# Mutating a nanobody against a putative Thermus endonuclease

The target comes from a putative restriction endonuclease domain-containing protein of Thermus: MFGVRSRSQGLEELREKAAWYLANGVRLVVLLDPYLHRVEVFRPGGVEGHQGPERVPLDPELPGFVLETRGLFLP

The starting binder is a 123-residue nanobody: EVQVVESGGGLVQPGGSLRLSCAASGFTSSLYIVLTAWYRQAPGNQHERVAIILSNGPTEYPDSVKGRFTISRDNAKNTGYLQMNSLKSEDTAVYYCARLFLHKGMIILGTYWGQGTQVTVSS

In silico complex, binder last:
Amino acid sequence: MFGVRSRSQGLEELREKAAWYLANGVRLVVLLDPYLHRVEVFRPGGVEGHQGPERVPLDPELPGFVLETRGLFLP
Amino acid sequence: EVQVVESGGGLVQPGGSLRLSCAASGFTSSLYIVLTAWYRQAPGNQHERVAIILSNGPTEYPDSVKGRFTISRDNAKNTGYLQMNSLKSEDTAVYYCARLFLHKGMIILGTYWGQGTQVTVSS
Repeated sequence: MFGVRSRSQGLEELREKAAWYLANGVRLVVLLDPYLHRVEVFRPGGVEGHQGPERVPLDPELPGFVLETRGLFLP
Repeated sequence: EVQVVESGGGLVQPGGSLRLSCAASGFTSSLYIVLTAWYRQAPGNQHERVAIILSNGPTEYPDSVKGRFTISRDNAKNTGYLQMNSLKSEDTAVYYCARLFLHKGMIILGTYWGQGTQVTVSS
């Protein structure tokens, strides 16, 4: 679906970009790893990892919305 | 700084209409908008989602506003809209916009519960 650098290089670059966004006023960053079916949720207070879950609540930043990661991996 | 700003609220009589706007600010380049959602909060109540639109078109509304509210967006202007028709007194609330952005394979929430825009429906 999209181009990926080496797995370790690509993930670290994306994590650095997530930190940059948080420093510039973004409230929440979700990184998707479609190879590992893993989601990392970055907030000012820290990072939460989700391995293989298909549903990730985005409260309180987007109340009542649950991110379904399977749908985000589909074209 | 990336921010989302709501506007278009005001005082309107029952049966009237308003169009709310949700503009992105602080961008130096276009971002892909994954979804736009509108929430409202009246004094003493929790936030209620009143509309959501995904980037590929699907929309969803709760029964309380279905048929009266229409969410839309203009991607060229990075702006979302909520058309509110047949307004009732129970629609009185502060309305908030939430947008979820995609940049280089990341999903970024570009708003939070800030000032919102006040909608008052009163005869």

The site includes the target's helical L14, K17 and Y21, a strand from R27 to L32, loop residues E61 to F65, and L67 on another strand. The binder's CDR3 loop pairs with the first strand through backbone hydrogen bonds, while its L35, Y39, R49, I52 and W113 meet the target loop. Numbering is sequential along each chain, without an antibody scheme. Every structure and binding effect here is computed, not measured.

1. If you try I107L in the binder, what outcome for binding would you anticipate? A predicted improvement. This CDR3 residue keeps its backbone hydrogen bond to target V30 and now also rests against V30, L32 and L67. Leucine branches farther from the backbone than isoleucine, which may help it reach this hydrophobic patch. The mutant becomes the current lead.

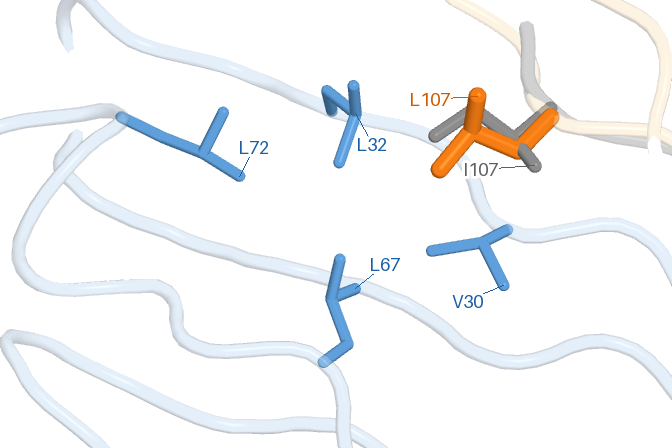
I107L beside target V30, L32 and L67, with the old side chain gray, the new one orange and target residues blue. Only one of the repeated predictions is pictured each time, with dashes for its possible hydrogen bonds; the text follows the consensus of the predictions, so the two can differ.

2. How do L109A and T111L together change affinity for the target? They are predicted to lower it sharply. Binder L109 hydrogen-bonds to the backbone of target L28 and touches L28, E61 and L62, while T111 only grazes G25 and R27. The mutant cannot be placed reliably and is dropped. Lost leucine packing is plausible, but the two effects are not separated.

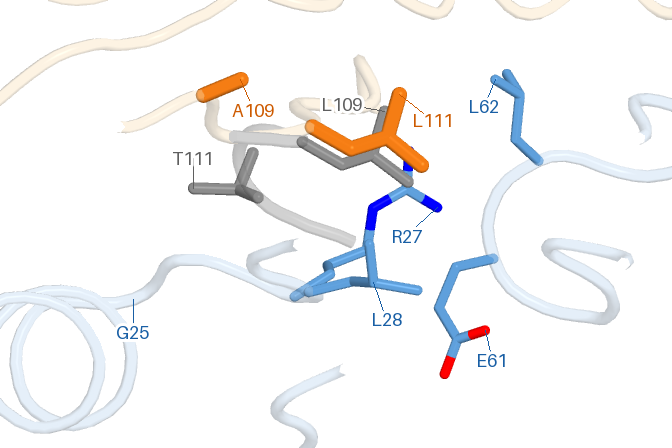
L109A and T111L overlaid on the earlier pose, near target R27, L28, E61 and L62.

3. With G110V, is binding tightened or loosened? Greatly loosened, by the look of the model. Binder G110 has no lasting target contact, and the mutant finds no convincing pose, so contacts offer no explanation. Valine may not suit the loop as it lies here. The current lead stays.

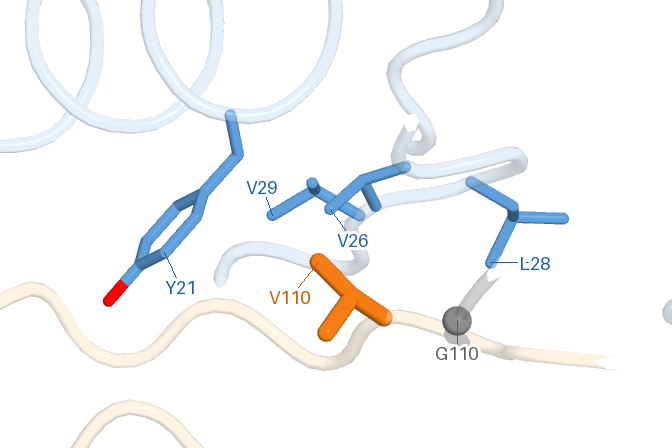
G110V overlaid on the earlier pose, near target Y21, V26 and V29.

4. Can you work out how L107R affects recognition of the target? Predicted recognition suffers badly. Binder L107 lies against target V30, L32 and L67, where arginine's charge would probably go uncompensated. No dependable complex emerges, and leucine stays.

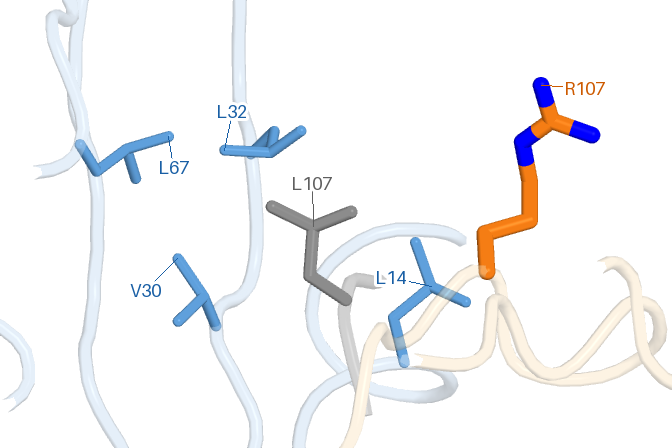
L107R overlaid on the earlier pose, near target V30, L32 and L67.

5. Should you expect M106I with L109D to leave binding intact, or change it? Change it, much for the worse, the prediction says. Binder M106 touches target K17, A18, Y21, V29 and L31, and L109 touches L28, E61 and L62. Aspartate might be repelled by E61, but the mutant's pose is uncertain and either mutation could be responsible. Neither is kept.

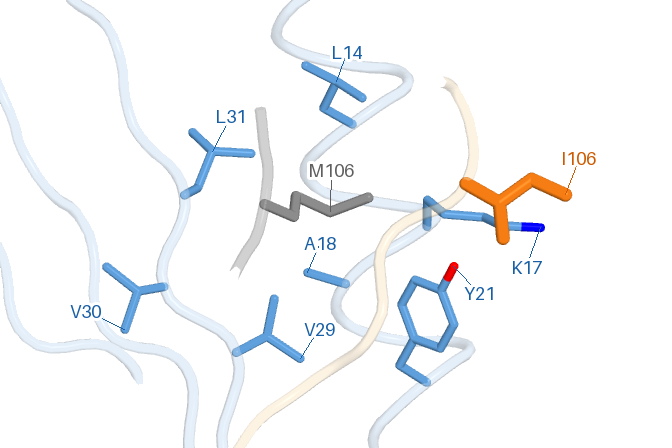
M106I overlaid on the earlier pose, near target K17, A18, Y21, V29 and L31.

6. What would you anticipate from A98W? A steep decline in predicted binding. Binder A98, at the base of CDR3, just brushes target L62, and the mutant has no reliable pose. There may be too little room for tryptophan, and alanine stays.

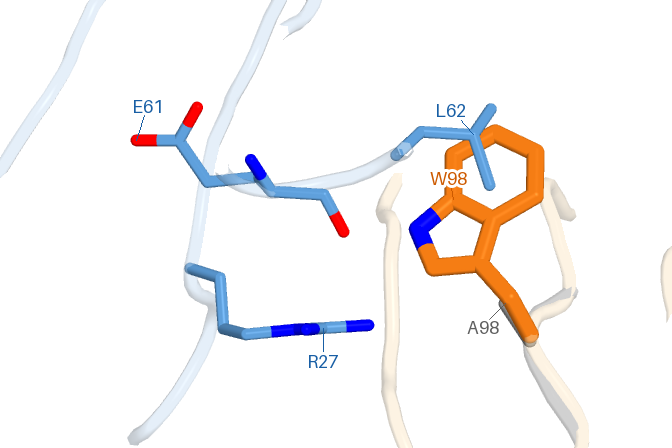
A98W overlaid on the earlier pose, near target R27, E61 and L62.

7. How does L35F change affinity? It lowers computed affinity considerably. Binder L35, in CDR1, leans on target F65. Pairing aromatic rings can be favorable, but this mutant cannot be positioned with confidence, perhaps because the ring is too bulky. It is set aside.

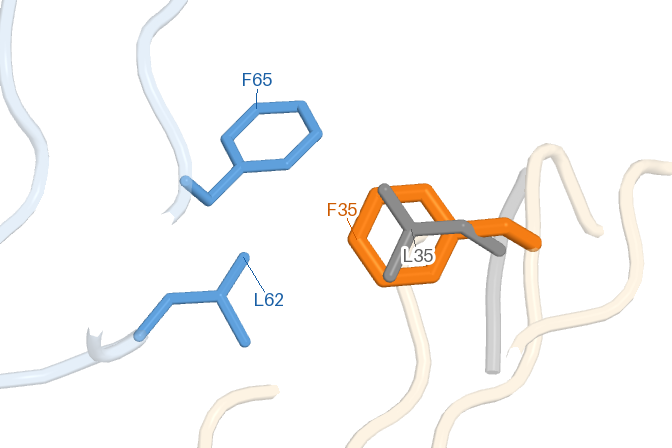
L35F beside target L62 and F65.

8. With I108W, is binding tightened or loosened? Much loosened, in the prediction. Binder I108 sits against target Y21 and V26, whereas the mutant has no trustworthy placement. Tryptophan may be the wrong shape for this spot, and isoleucine stays.

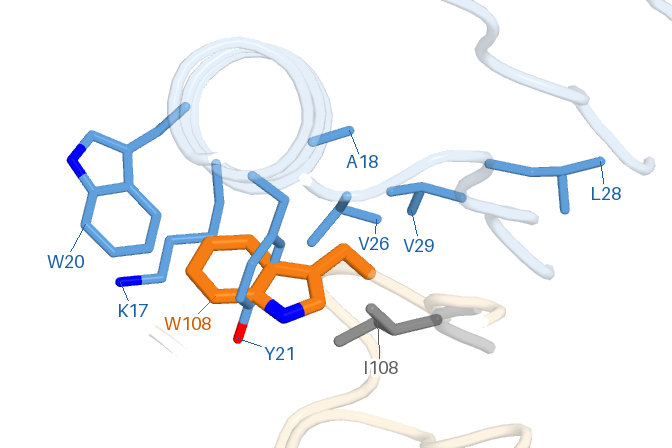
I108W overlaid on the earlier pose, near target Y21, V26 and V29.

9. What does L107V do to recognition of the target? Modelled recognition suffers, and the mutant is dropped. Its pose is uncertain, but valine is probably too short to match leucine's reach to target V30, L32 and L67. Being hydrophobic is apparently not enough.

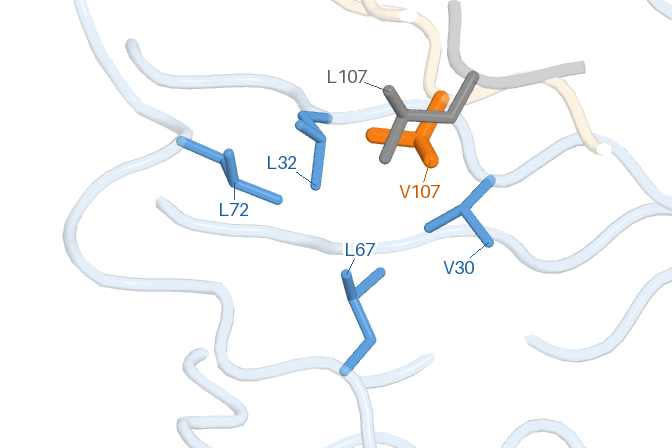
L107V beside target V30, L32 and L67.

10. Should you expect M106D to leave binding intact? No, it is predicted to become far weaker. Binder M106 spreads over a largely nonpolar surface that includes target A18, Y21, V29 and L31. A short, charged aspartate probably cannot cover it. No clear pose results, and methionine stays.

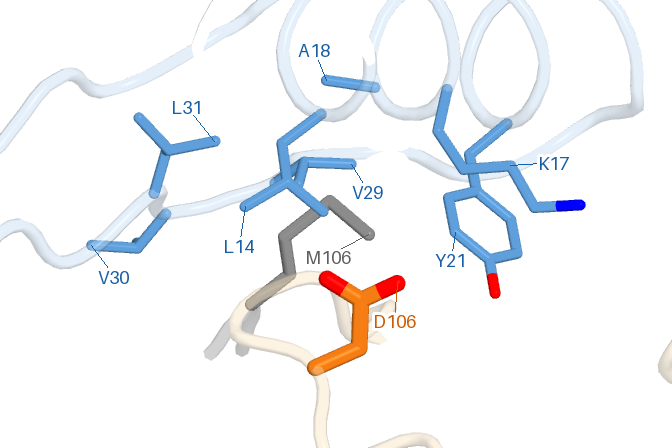
M106D overlaid on the earlier pose, near target K17, A18, Y21, V29 and L31.

11. If you try L109V, what would you anticipate? Essentially no change in predicted binding. Valine keeps the backbone bond to target L28 and the packing with L28 and E61, but loses L62. Elsewhere, binder T28 gains target W20 and binder M106 loses target L31. A smaller hydrophobic residue seems tolerable, but the current lead stays.

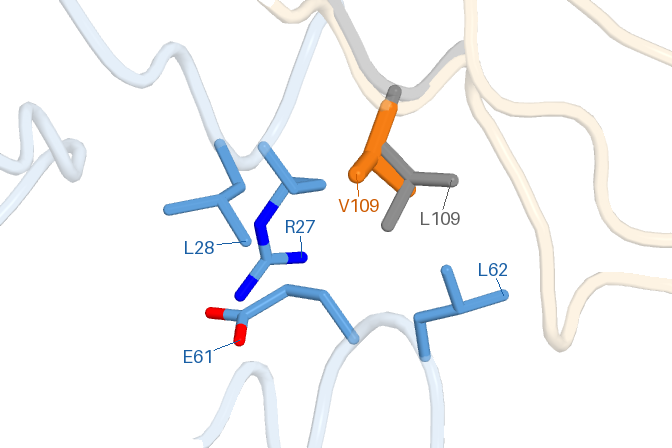
L109V beside target L28, E61 and L62.

12. How does I33P change affinity? It raises predicted affinity. Neither residue at this CDR1 position touches the target consistently, so contacts do not explain the gain. Proline restricts the backbone and might steady the loop. This mutant becomes the current lead, carrying I107L and I33P.

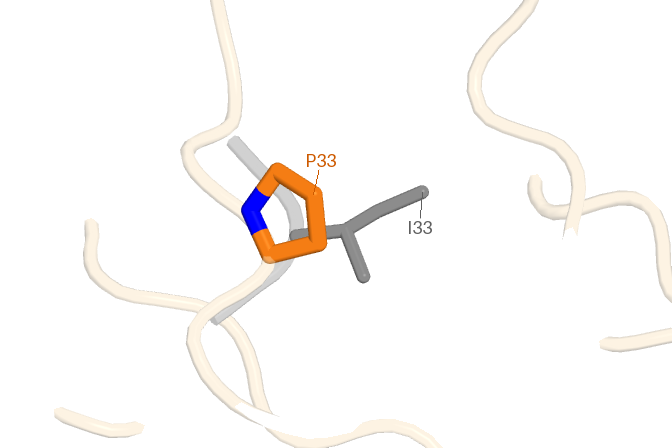
I33P, with no target residue close enough to be drawn.

13. With I108L, is binding tightened or loosened? Greatly loosened, as modelled. Binder residue 108 leaves target Y21 and V26 and takes up L107's former role, bonding to the backbone of V30 and touching V30, L32 and L67. Binder M106 replaces G105 in bonding to target L32 and loses K17. The loop appears to slip by one residue into a poorer alignment, and the mutation is discarded.

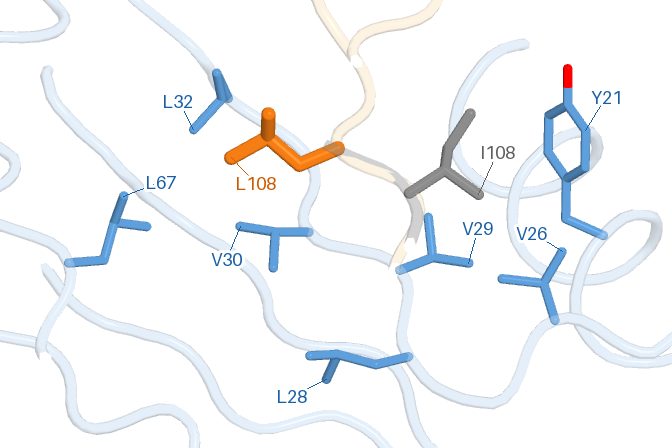
I108L with target Y21, V26, V30, L32 and L67.

14. Can you tell how L109K with Y112E affects recognition? Predicted recognition suffers severely. Binder L109 contacts target L28 and E61, and Y112 rests on R27. The new charges look complementary to E61 and R27, yet no credible complex forms. Lost packing may outweigh any attraction, though neither mutation is isolated. Both are dropped.

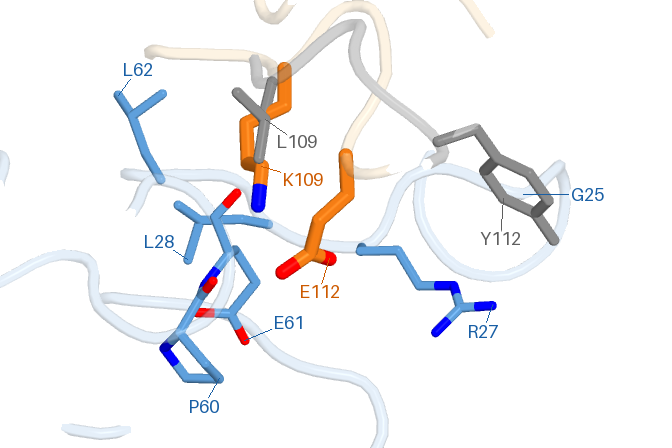
L109K and Y112E overlaid on the earlier pose, near target R27, L28 and E61.

15. Should you expect T111L to leave binding intact, or change it? Change it, for the worse, by the computation. Binder T111 has no steady contact, but in a shifted pose L111 bonds to the backbone of target R27 and L28 and touches R27, L28, E61 and L62, roughly L109's old place. Binder L107 moves to target L32 and P34, while binder F27 loses Y21 and M106 loses A18. The gains apparently do not repay the rearrangement, and the current lead stays.

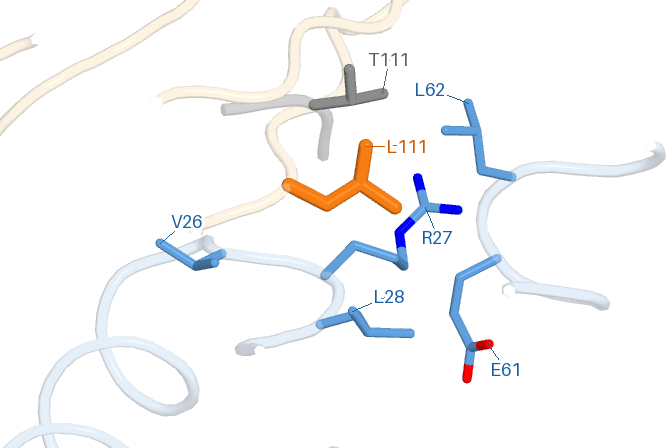
T111L near target R27, L28, E61 and L62, with the old binder overlaid on the new pose.

16. If you try G110L and T111L together, what would you anticipate? A large improvement in predicted binding. The pose shifts, with L111 and L107 placed as in the previous mutant. Now binder L110 also nestles against target Y21, V26 and V29, where glycine had no steady contact, and I108 gains V29. Since T111L alone is worse, G110L makes the difference in this pairing, probably by filling space the shift leaves open. G110L alone is untested. The double mutant becomes the current lead.

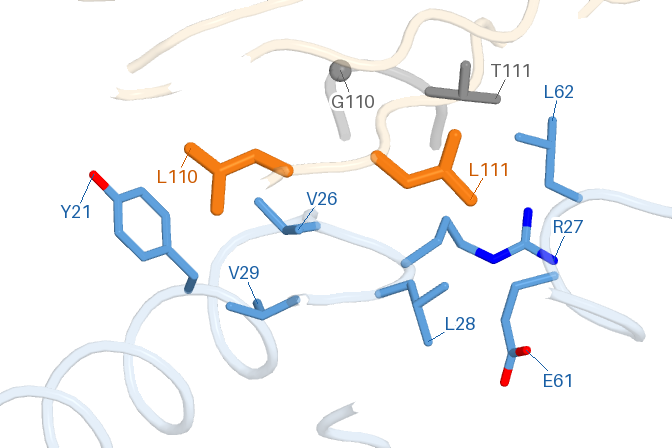
G110L and T111L near target Y21, V26, L28, V29 and L62, with the old binder overlaid on the new pose.

17. How does L35F change affinity in this new setting? Predicted affinity again falls sharply. Both side chains touch target L62 and F65, so the contacts do not reveal why. A poorly fitting ring would account for both attempts, and leucine stays.

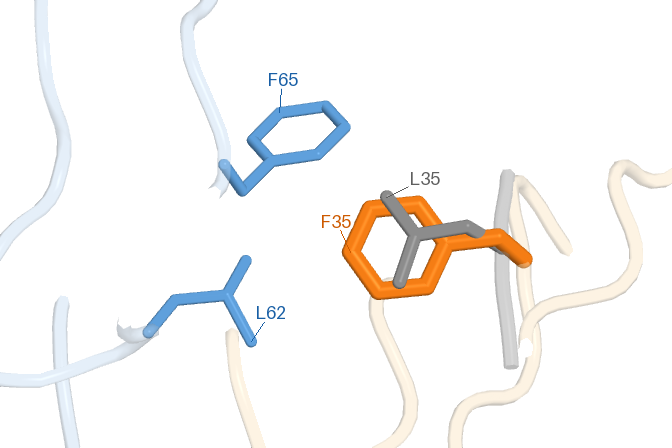
L35F beside target L62 and F65.

18. With L110Y and L111E, is binding tightened or loosened? Far looser, the model suggests. Binder L110 covers target Y21, V26 and V29, and L111 lies against R27, L28, E61 and L62. Tyrosine could crowd the first patch, or glutamate could repel E61, but the mutant has no settled pose and the blame cannot be divided. Both leucines stay.

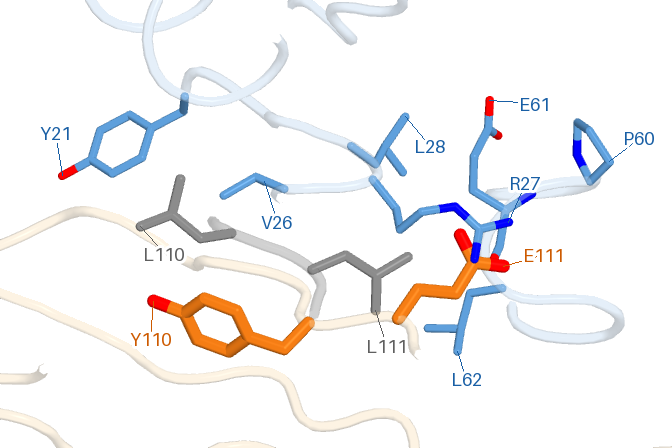
L110Y and L111E overlaid on the earlier pose, near target Y21, V26, R27 and E61.

19. How do I108W and Y112F affect recognition of the target? Computed recognition suffers greatly. Binder W108 keeps isoleucine's contacts with target Y21, V29 and L31 and adds L14, K17 and A18, while binder M106 loses Y21. F112 touches target V26 as tyrosine does. The earlier I108W result casts suspicion on tryptophan, though the pose differs and Y112F may contribute. Neither is kept.

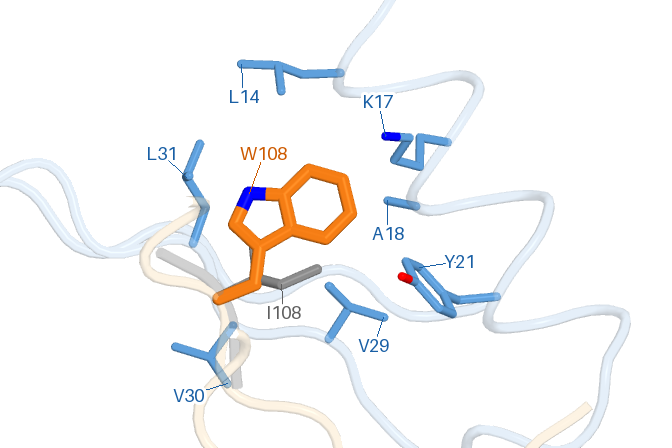
I108W beside target L14, K17, Y21, V29 and L31.

The best design is mutant 16, which carries I33P, I107L, G110L and T111L and is predicted to bind far better than the start: EVQVVESGGGLVQPGGSLRLSCAASGFTSSLYPVLTAWYRQAPGNQHERVAIILSNGPTEYPDSVKGRFTISRDNAKNTGYLQMNSLKSEDTAVYYCARLFLHKGMLILLLYWGQGTQVTVSS

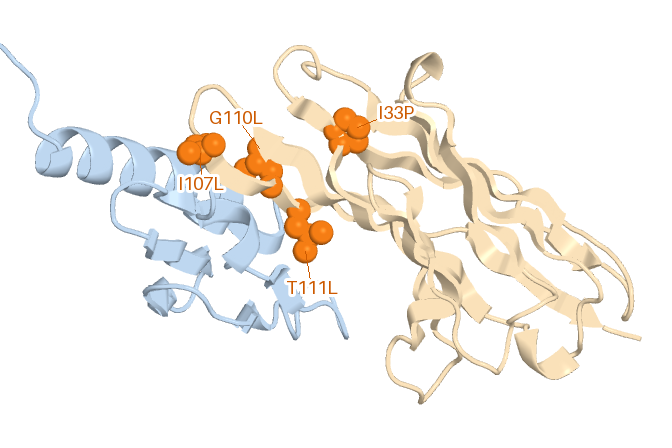
The final complex, with the target pale blue, the binder pale orange and side chains that differ from the start as orange spheres.

The predictions favor a hydrophobic CDR3 paired along the target strand, with backbone hydrogen bonds from binder L107 to target L32, L109 to V30, and L111 to R27 and L28. These leucines cover target P34, L32, V30, L67, L28 and L62. Alternating with them, binder M106, I108 and L110 gather around target Y21, while Y112 rests on V26. Leucine at 111 is favored when accompanied by leucine at 110.

Outside CDR3, the favored design has proline at 33 and leucine at 35, the latter against target L62 and F65. Binder Y39, R49, I52 and W113 also hold the target's E61 to F65 loop, although alternatives there are untested.

The predictions argue against charges at binder positions 106 and 107 and, less directly, at 109 and 111. They also disfavor phenylalanine at 35, tryptophan at 98 or 108, and even leucine at 108 in the earlier pose. Above all, they favor medium-sized nonpolar side chains shaped to each patch, since touching more of the target does not by itself make a better design.